Changing an antibody against AlgF

The target was the alginate biosynthesis protein AlgF from a Gammaproteobacteria bacterium, possibly just one domain of it. The binder was an antibody Fv with a heavy and a light chain. Every structure and outcome here was computed, with nothing measured.

Target sequence: MWKTVIEQLLKLSLLVSVCIGVQINAASAGSNDTRISLRHPALSALGFAQLNVTLNPALAPGETLEVYSNGQLAAGVKTAGFGIKRAAFHIWLVDDGAVEVRILDASGNTVATKASKIPSDAPRGKSLPPLKQTADRPSVSLLRARKNKVMFRLQHGLAPGRTGYVDLKGDSGSLTLKAKPYLYKKANITFYLDRDPGNLKLASTRSE

Starting antibody: VH: EVQLVESGGVLVKPGGSLKLSCAASGFTFSEYFMSWVRQTPEKRLEWVATISRRGTLLYYTDDVKGRFTVSRDNARNNLFLQMSHLRSEDTGIYYCSRFDERSGIDFWGRGTTLTVSS VL: DIQMTQSPTSLSVSVGETVTITCRISENVFVGVAWYQQKEGKSPQLLVYAEDYLADGVPSRFSGSGSGTQYSLKINSLQSEDFGNYYCQHVYNFPLTFGGGTKVEIK

The two are predicted to dock like this:
């Protein structure tokens, strides 16, 4: 009696896992390396890298894409009204630290992670470079926000422990970038979207 | 304290080969990228090559690719530049230099003079 | 490749004058510009890195500035030991190209 019930539950669990139930729990338990593709980055002699991230499936609205360097968050991005298929970041390389990309679900659980293939012998410093800080709040020039692409130039002077935010808003969606000191201070940041972002404009910048 | 001493610069005929050496002291050699920079008779500075800490990344200016090879011996604190198919425009003072990823070339050697002439 | 155009090629100046040397760059190198001084008969020495940080032991009469594609080295109240050649270099991406140099000589 109970052996047959267990077999039926195993068959149902397999079907439910494929279709519905276990996917919720299984997605949170393991990293999904196939969702995140990282190309070999362009390396600066100054010890930063342009990291190119491809996501399949795309980052969904409510999910967060995070980039880490040396175990420290460099950038985070979240959207509403559209998804992200590709992203490009410039990040400082420090010490022997790894570069890693994570996707978090709406509850903040890591559902995918991927380490970068940056050569260990690449240019990098022992610590973040000293920065002249005139203002820590990000300054942004929006270069493009149409035809499935958002590109802006970011400048920041964030000291260790500080966080900057860039909010873009429009009629059909929004994008929020979280910036940390490990994000390169003067960089073009590019997102390729799964649909036209509409009339996105810079809504605010702030720091805390 | 930091010292970089080049050697091996001589007169060589065009098409010839030569190996330059640089002895480093006063710092942990294996923790730095190292570069070769040359100065022409007209006093222009030309970056030639850079080698990573462990020697796994090698960078060259275009006009020396295929002719020059940079290498290092971290056990003996030596940097090398193997040159072949030398041309008259390779004439100059060759500086061994220490490269820092945050600032650039923070120390220069004494230089060794290469003359490529018939 | 990033092109570096340094001007002027030479300066003839007196002690106490203020000198400005300019380096124009074909691409935005952000803060990847260094400046070097070479005194007669000696090797180059780092003066300024990351556009406006002074190297250790460099007198405060030297200053760097600039942004985007234009960078400058300024010598306030030039001293007799400041005569020589000055070079800019980008250290952003390989290849690491130098400017053509500026000779600063006594008037």
């Amino acid at each position: 009696m109970w052996k047959t019930v267990i077999e039926q539950l195993l068959k149902l669990s397999l079907l439910v896992s494929v279709c519905i139930g276990v996917q919720i729990n299984a997605a949170s338990a393991g990293s999904n390396d196939t969702r995140i593709s990282l190309r070999h980055p362009a390396l600066s002699a100054l010890g930063f890298a342009q990291l190119n991230v491809t996501l399949n499936p795309a980052l969904a609205p409510g999910e967060t894409l995070e980039v880490y360097s040396n175990g420290q968050l460099a950038a985070g991005v979240k959207t509403a009204g559209f998804g992200i298929k590709r992203a490009a970041f410039h990040i400082w390389l420090v010490d022997d630290g790894a570069v890693e990309v994570r996707i978090l679900d709406a509850s903040g659980n890591t559902v995918a992670t991927k380490a970068s293939k940056i050569p260990s012998d690449a240019p990098r410093g022992k610590s973040l470079p000293p920065l002249k800080q005139t203002a820590d709040r990000p300054s942004v020039s929006l270069l493009r926000a149409r035809k499935n692409k958002v590109m802006f130039r970011l400048q920041h002077g964030l000291a260790p422990g500080r966080t900057g935010y860039v909010d873009l808003k429009g009629d059909s969606g929004s994008l929020t970038l979280k910036a940390k000191p490990y994000l390169y201070k003067k960089a073009n940041i590019t997102f390729y979207l799964d649909r036209d972002p509409g009339n996105l404009k810079l809504a605010s910048t702030r720091s805390e | 304290e930091v010292q970089l001493v080049e050697s091996g610069g001589v007169l060589v005929k065009p098409g010839g080969s030569l190996k330059l050496s640089c002895a480093a002291s006063g710092f942990t050699f294996s923790e730095y990228f190292m570069s070769w920079v040359r100065q022409t008779p007209e006093k222009r500075l030309e970056w030639v090559a850079t080698i990573s800490r462990r020697g796994t990344l090698l960078y060259y200016t275009d006009d020396v690719k295929g002719r020059f090879t940079v290498s290092r011996d971290n056990a003996r604190n030596n940097l090398f530049l193997q040159m072949s198919h030398l041309r008259s425009e390779d004439t100059g003072i060759y500086y061994c230099s220490r490269f820092d990823e945050r600032s650039g070339i923070d120390f220069w050697g004494r230089g060794t003079t290469l003359t490529v002439s018939s | 490749d990033i092109q570096m155009t340094q001007s002027p090629t030479s300066l003839s100046v007196s002690v106490g004058e203020t000198v400005t040397i300019t380096c124009r760059i074909s691409e935005n190198v952000f803060v990847g510009v260094a400046w070097y001084q070479q005194k007669e008969g000696k090797s180059p020495q780092l003066l300024v890195y990351a556009e406006d940080y002074l190297a250790d032991g460099v007198p405060s009469r030297f200053s760097g500035s600039g942004s985007g594609t234009q960078y400058s080295l300024k010598i306030n109240s030039l001293q007799s030991e400041d005569f020589g050649n000055y070079y800019c270099q980008h250290v952003y991406n390989f290849p690491l190209t130098f400017g053509g140099g500026t000779k600063v000589e006594i008037k």

Numbering runs sequentially along each chain, and residues not marked heavy or light belong to the target. The site lay mostly in loops. Heavy CDR-H2 surrounded D121, CDR-H3 reached along P123 to P129, light CDR-L3 met S44 to F48, and CDR-L1 and CDR-L2 faced K186 and K132. Each design was compared with the parent sequence, the best one up to that point.

Following the heavy change R to E at position 102, predicted binding was greatly reduced. In CDR-H3, the arginine had hydrogen bonded to the backbone of S127. Glutamate kept the contact with P129 and formed a salt bridge with K185, but it cannot donate that hydrogen bond. The pose shifted and other backbone bonds were lost, apparently outweighing the new charge pair.

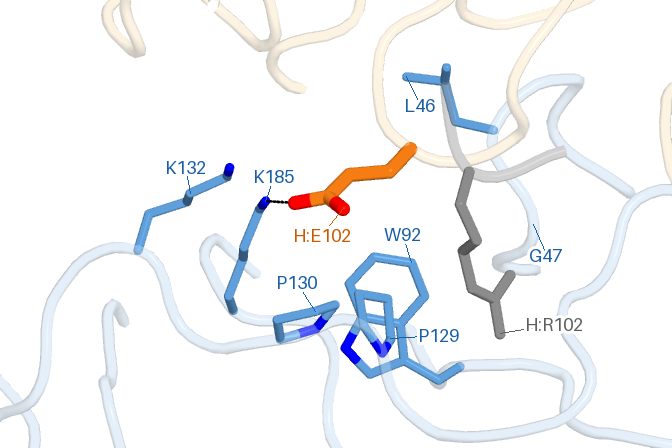
Heavy R to E at position 102 near P129 and K185, with the old side chain gray, the new one orange and target residues blue. The close-ups each come from a single predicted structure, whose polar contacts are dashed; some don't hold up in repeat predictions, and the text doesn't count them.

With the light changes G to S at position 32 and Y to D at position 53, predicted binding came out stronger than for the parent sequence. S32 in CDR-L1 only grazed the target. In CDR-L2, Y53 had lain against P130 to K132, whereas D53 formed a salt bridge with K185. CDR-H3 also gained hydrogen bonds to the G47 backbone. An acid plausibly suits this lysine-rich surface, but the comparison could not separate the two changes. Both were carried forward.

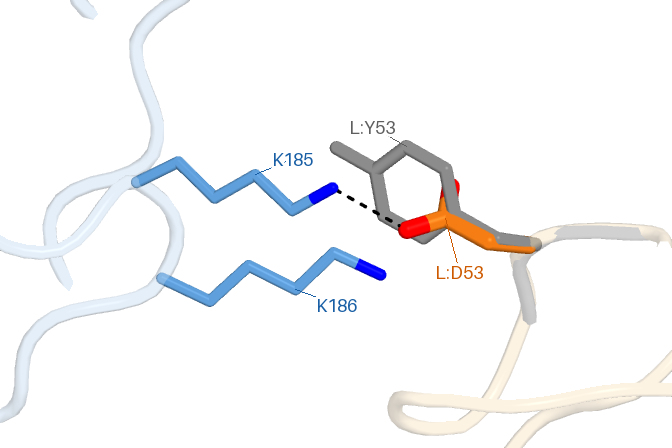
Light Y to D at position 53 beside K185 and K186, with the old binder laid onto the new pose.

For the design with heavy R to A at position 102 and light F to W at position 30, predicted affinity declined sharply. Heavy R102 had been bonding to the backbone of G47, L93 and S127 and resting on W92 and P129. Alanine kept only P129. Light W30 in CDR-L1 met H90 and N188 just as phenylalanine had. Losing the arginine was the likelier cause, given the glutamate result, though the tryptophan may have contributed.

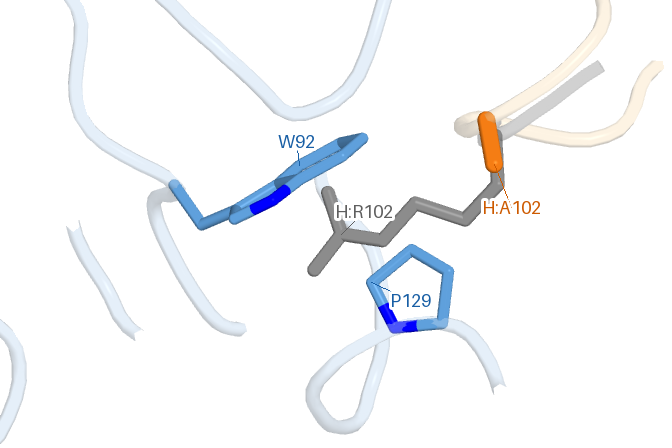
Heavy R to A at position 102 near W92 and P129, with the old binder laid onto the new pose.

The model suggested that heavy F to N at position 33 left affinity much lower than before. This CDR-H1 ring had rested against A122 and P123, while asparagine scarcely reached P123. Heavy R53 and E101 also lost hydrogen bonds to the same target loop. A polar amide may be a poor neighbor for that nonpolar patch.

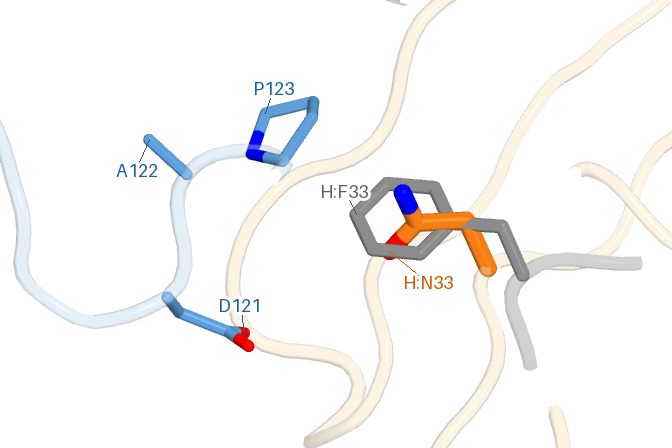
Heavy F to N at position 33 beside D121, A122 and P123.

Following light Y to F at position 92, predicted binding was enhanced. This CDR-L3 residue lost its hydrogen bond with S44, but kept its backbone bond to A45 and its contacts with S44 and F48, and added L46. Light F30 also came against F48. Without the hydroxyl, the ring seemed to fit these hydrophobic neighbors better. The change joined the parent sequence.

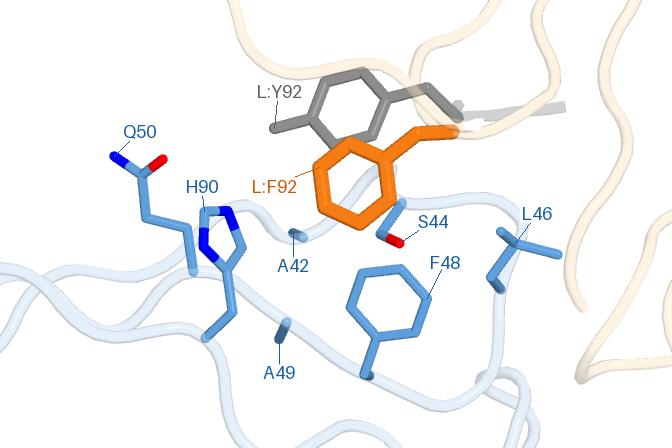
Light Y to F at position 92 among S44, L46, F48 and H90.

With heavy F to T at position 33, modelled binding came out stronger than for the parent sequence. Threonine gave up the ring's contact with A122 and only brushed P123, while the heavy G55 backbone gained a hydrogen bond to D121. Asparagine had made similarly little contact, so the contacts did not explain their opposite outcomes. Threonine's branched shape may matter, as may the slightly different parent sequence. The ring itself appeared dispensable, and T33 was kept.

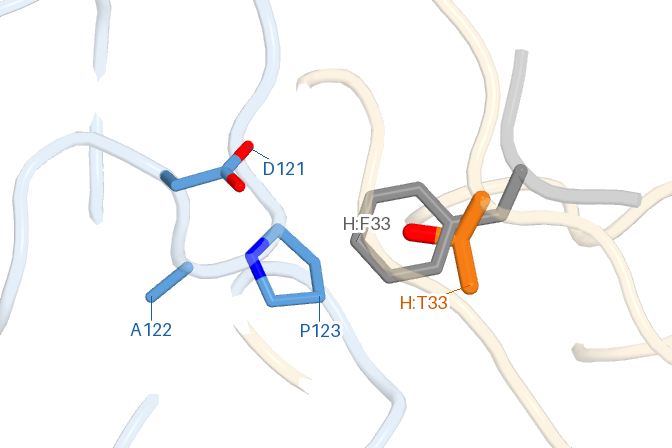
Heavy F to T at position 33 beside D121, A122 and P123.

For the design with light Y to Q at position 49 and L to Q at position 54, predicted affinity declined. Framework position 49 was marginally in touch with K132 before and after, and position 54 in CDR-L2 kept its backbone bond to that lysine. Elsewhere, heavy E101 lost contact with R124, and light S67 with R153. The local contacts gave no clear cause, and neither change could be singled out.

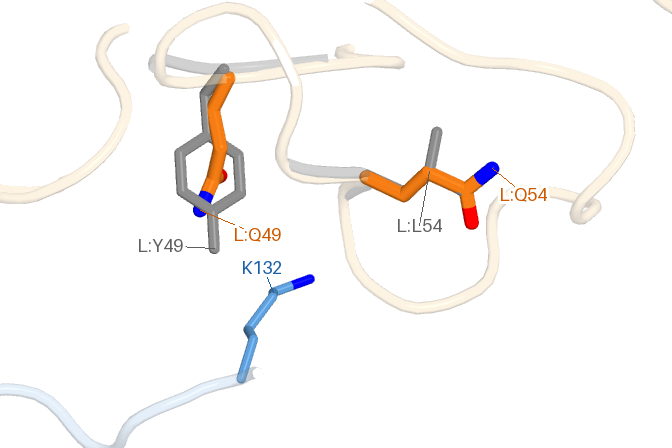
Light Y to Q at position 49 and L to Q at position 54 near K132.

The model suggested that heavy E to K at position 31 left affinity lower than before. The CDR-H1 glutamate had formed a salt bridge with K126, which the new lysine hardly approached. Replacing an attractive charge pair with like charges probably explained the loss.

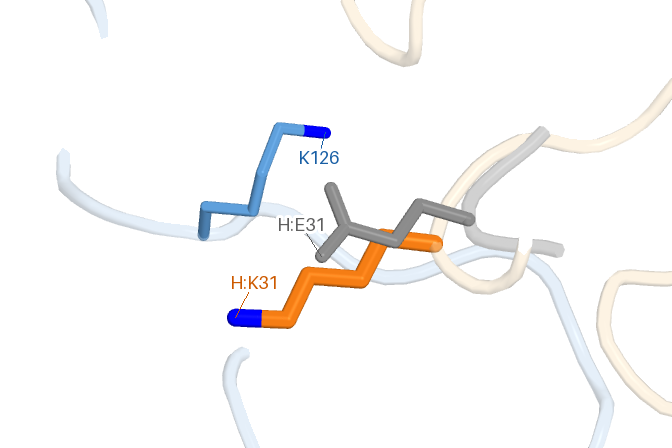
Heavy E to K at position 31 opposite K126.

Following light F to T at position 92, predicted binding was much reduced. By now the phenylalanine nestled among S44, L46, F48, A49 and H90. Threonine kept the backbone bond to A45 but otherwise reached only F48, so it was probably too small for the space. New salt bridges from heavy R53 and R54 to D96 did not make up the difference.

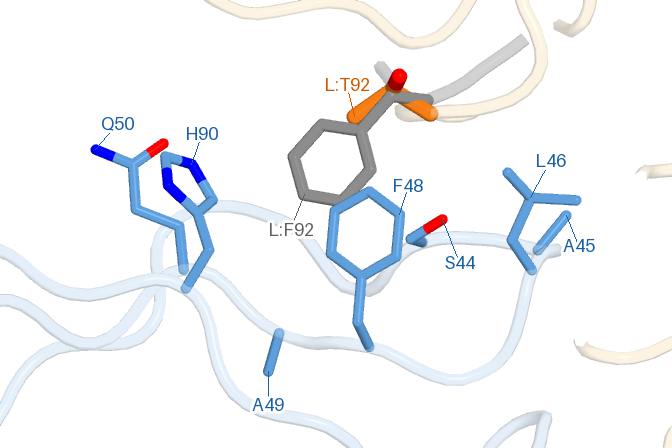
Light F to T at position 92 among S44, L46, F48, A49 and H90.

With light D to N at position 53, predicted binding came out far weaker than for the parent sequence. The aspartate, now paired with K186, gave way to an amide that made little contact with that lysine. The two side chains are nearly the same size and shape, which pointed to negative charge as the useful property.

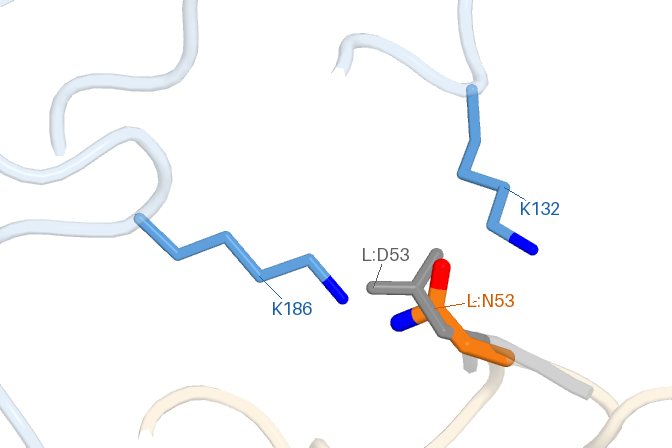
Light D to N at position 53 near K132 and K186.

For the design with heavy F to Y at position 99 and light S to G at position 32, computed affinity fell steeply. Heavy position 99 in CDR-H3 lay against A45 with either ring. Light position 32, back to its original glycine, lost its faint contact with L46. The D96 salt bridges appeared again, while heavy R53 lost its bond to the A122 backbone. An awkward hydroxyl or a more flexible CDR-L1 could have been responsible, but neither change was tested alone.

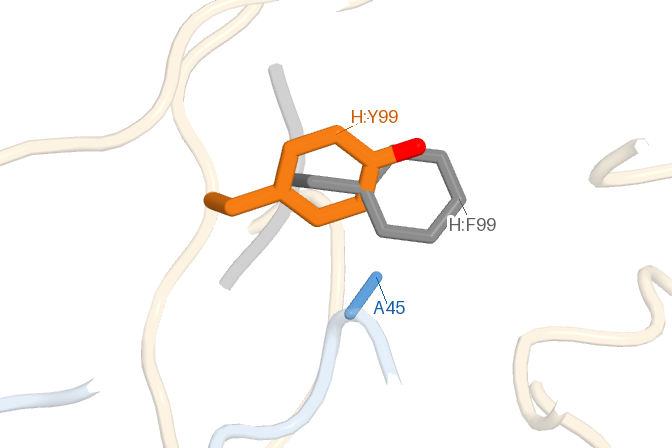
Heavy F to Y at position 99 beside A45.

The model suggested that light F to Y at position 92, a return to the starting residue, left affinity far lower than before. Tyrosine recovered the S44 hydrogen bond but lost L46, A49 and H90, and light F30 lost F48 and Y184. Together with the earlier changes here, this implied a preference for a large ring without a polar tip.

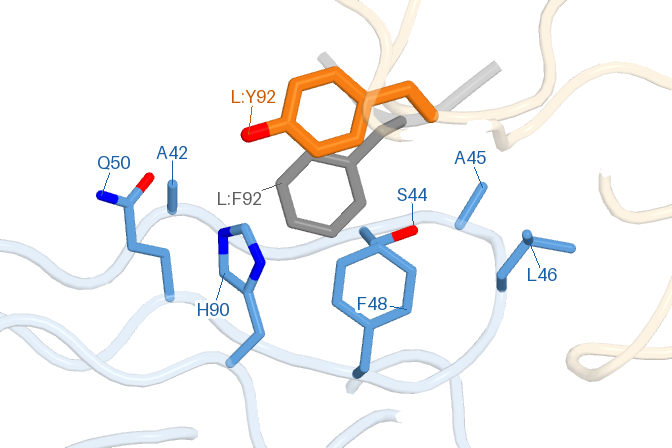
Light F to Y at position 92 among S44, L46, F48 and H90.

Following light D to W at position 53, predicted binding was reduced. Tryptophan exchanged the K186 salt bridge for contact with K132, K185 and K186. Lysine's long hydrocarbon chain can lie against a ring, which may be why the loss was smaller than with asparagine. Even so, the broader contact did not appear to replace the charge.

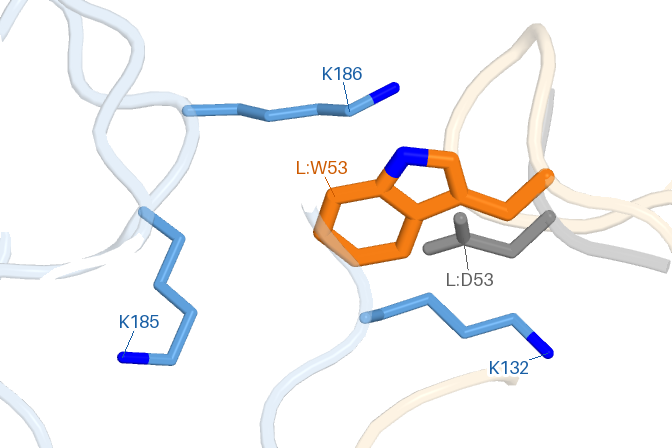
Light D to W at position 53 among K132, K185 and K186.

With heavy L to D at position 57, predicted binding came out much weaker than for the parent sequence. This CDR-H2 leucine had rested against D121, so aspartate put a negative charge beside another. Hydrogen bonds from heavy R53 to S120 and heavy G55 to D121 disappeared. Repulsion probably disturbed the loop's hold on the target.

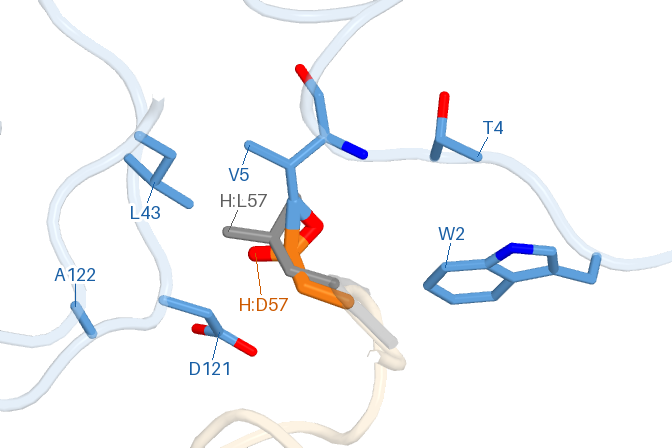
Heavy L to D at position 57 near L43, D121 and A122.

For the design with heavy Y to M at position 59, predicted affinity held about steady. The tyrosine at the edge of CDR-H2 had only skimmed L43, and methionine made no consistent target contact, so there seemed little to lose. The change was not carried forward.

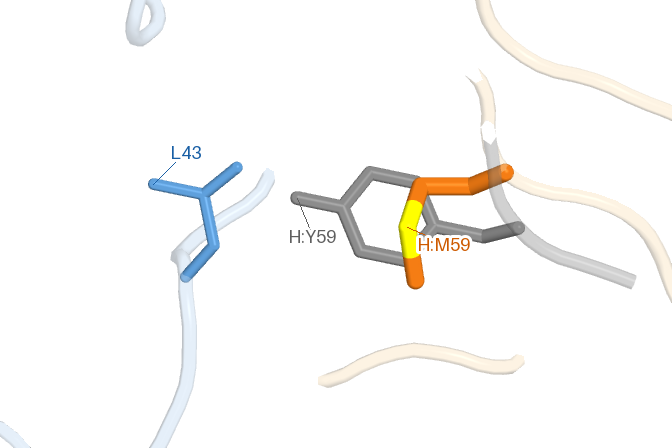
Heavy Y to M at position 59 near L43.

The best design was the one that introduced heavy F to T at position 33. It also carried light G to S at position 32, Y to D at position 53 and Y to F at position 92. It was predicted to bind far better than the starting antibody, with a confidently modelled interface.

Final antibody: VH: EVQLVESGGVLVKPGGSLKLSCAASGFTFSEYTMSWVRQTPEKRLEWVATISRRGTLLYYTDDVKGRFTVSRDNARNNLFLQMSHLRSEDTGIYYCSRFDERSGIDFWGRGTTLTVSS VL: DIQMTQSPTSLSVSVGETVTITCRISENVFVSVAWYQQKEGKSPQLLVYAEDDLADGVPSRFSGSGSGTQYSLKINSLQSEDFGNYYCQHVFNFPLTFGGGTKVEIK

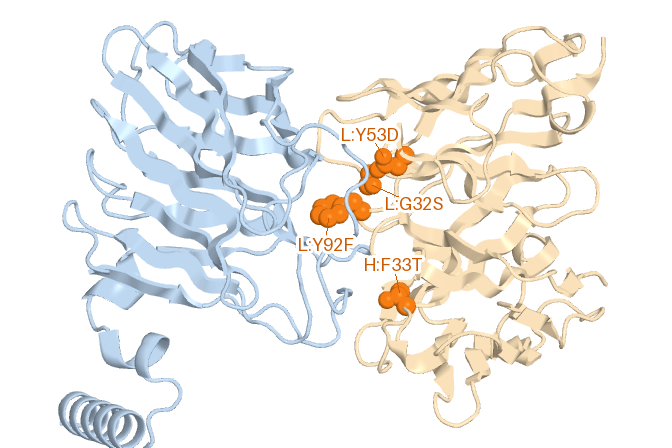
The whole final complex, with the target pale blue, the binder pale orange and side chains that differ from the start as orange spheres.

The predictions favored a plain aromatic ring at light position 92, against L46, F48 and H90, with light F30 alongside and light F94 and heavy F99 on A45. They favored acids facing the target's basic residues, especially light D53 at K186 and heavy E31 at K126. Light E51 and D52 also paired with R153 and K186, though neither was varied. Heavy positions 52 to 56 held D121 through hydrogen bonds, with an uncharged leucine preferred over aspartate at 57. Heavy position 102 did best as arginine, and heavy 33 as threonine, while heavy 59 tolerated methionine.

The changes to avoid, by these predictions, were a hydroxyl or a small side chain at light 92, loss of the acid at light 53 or heavy 31, an acid beside D121, asparagine at heavy 33 and glutamate at heavy 102.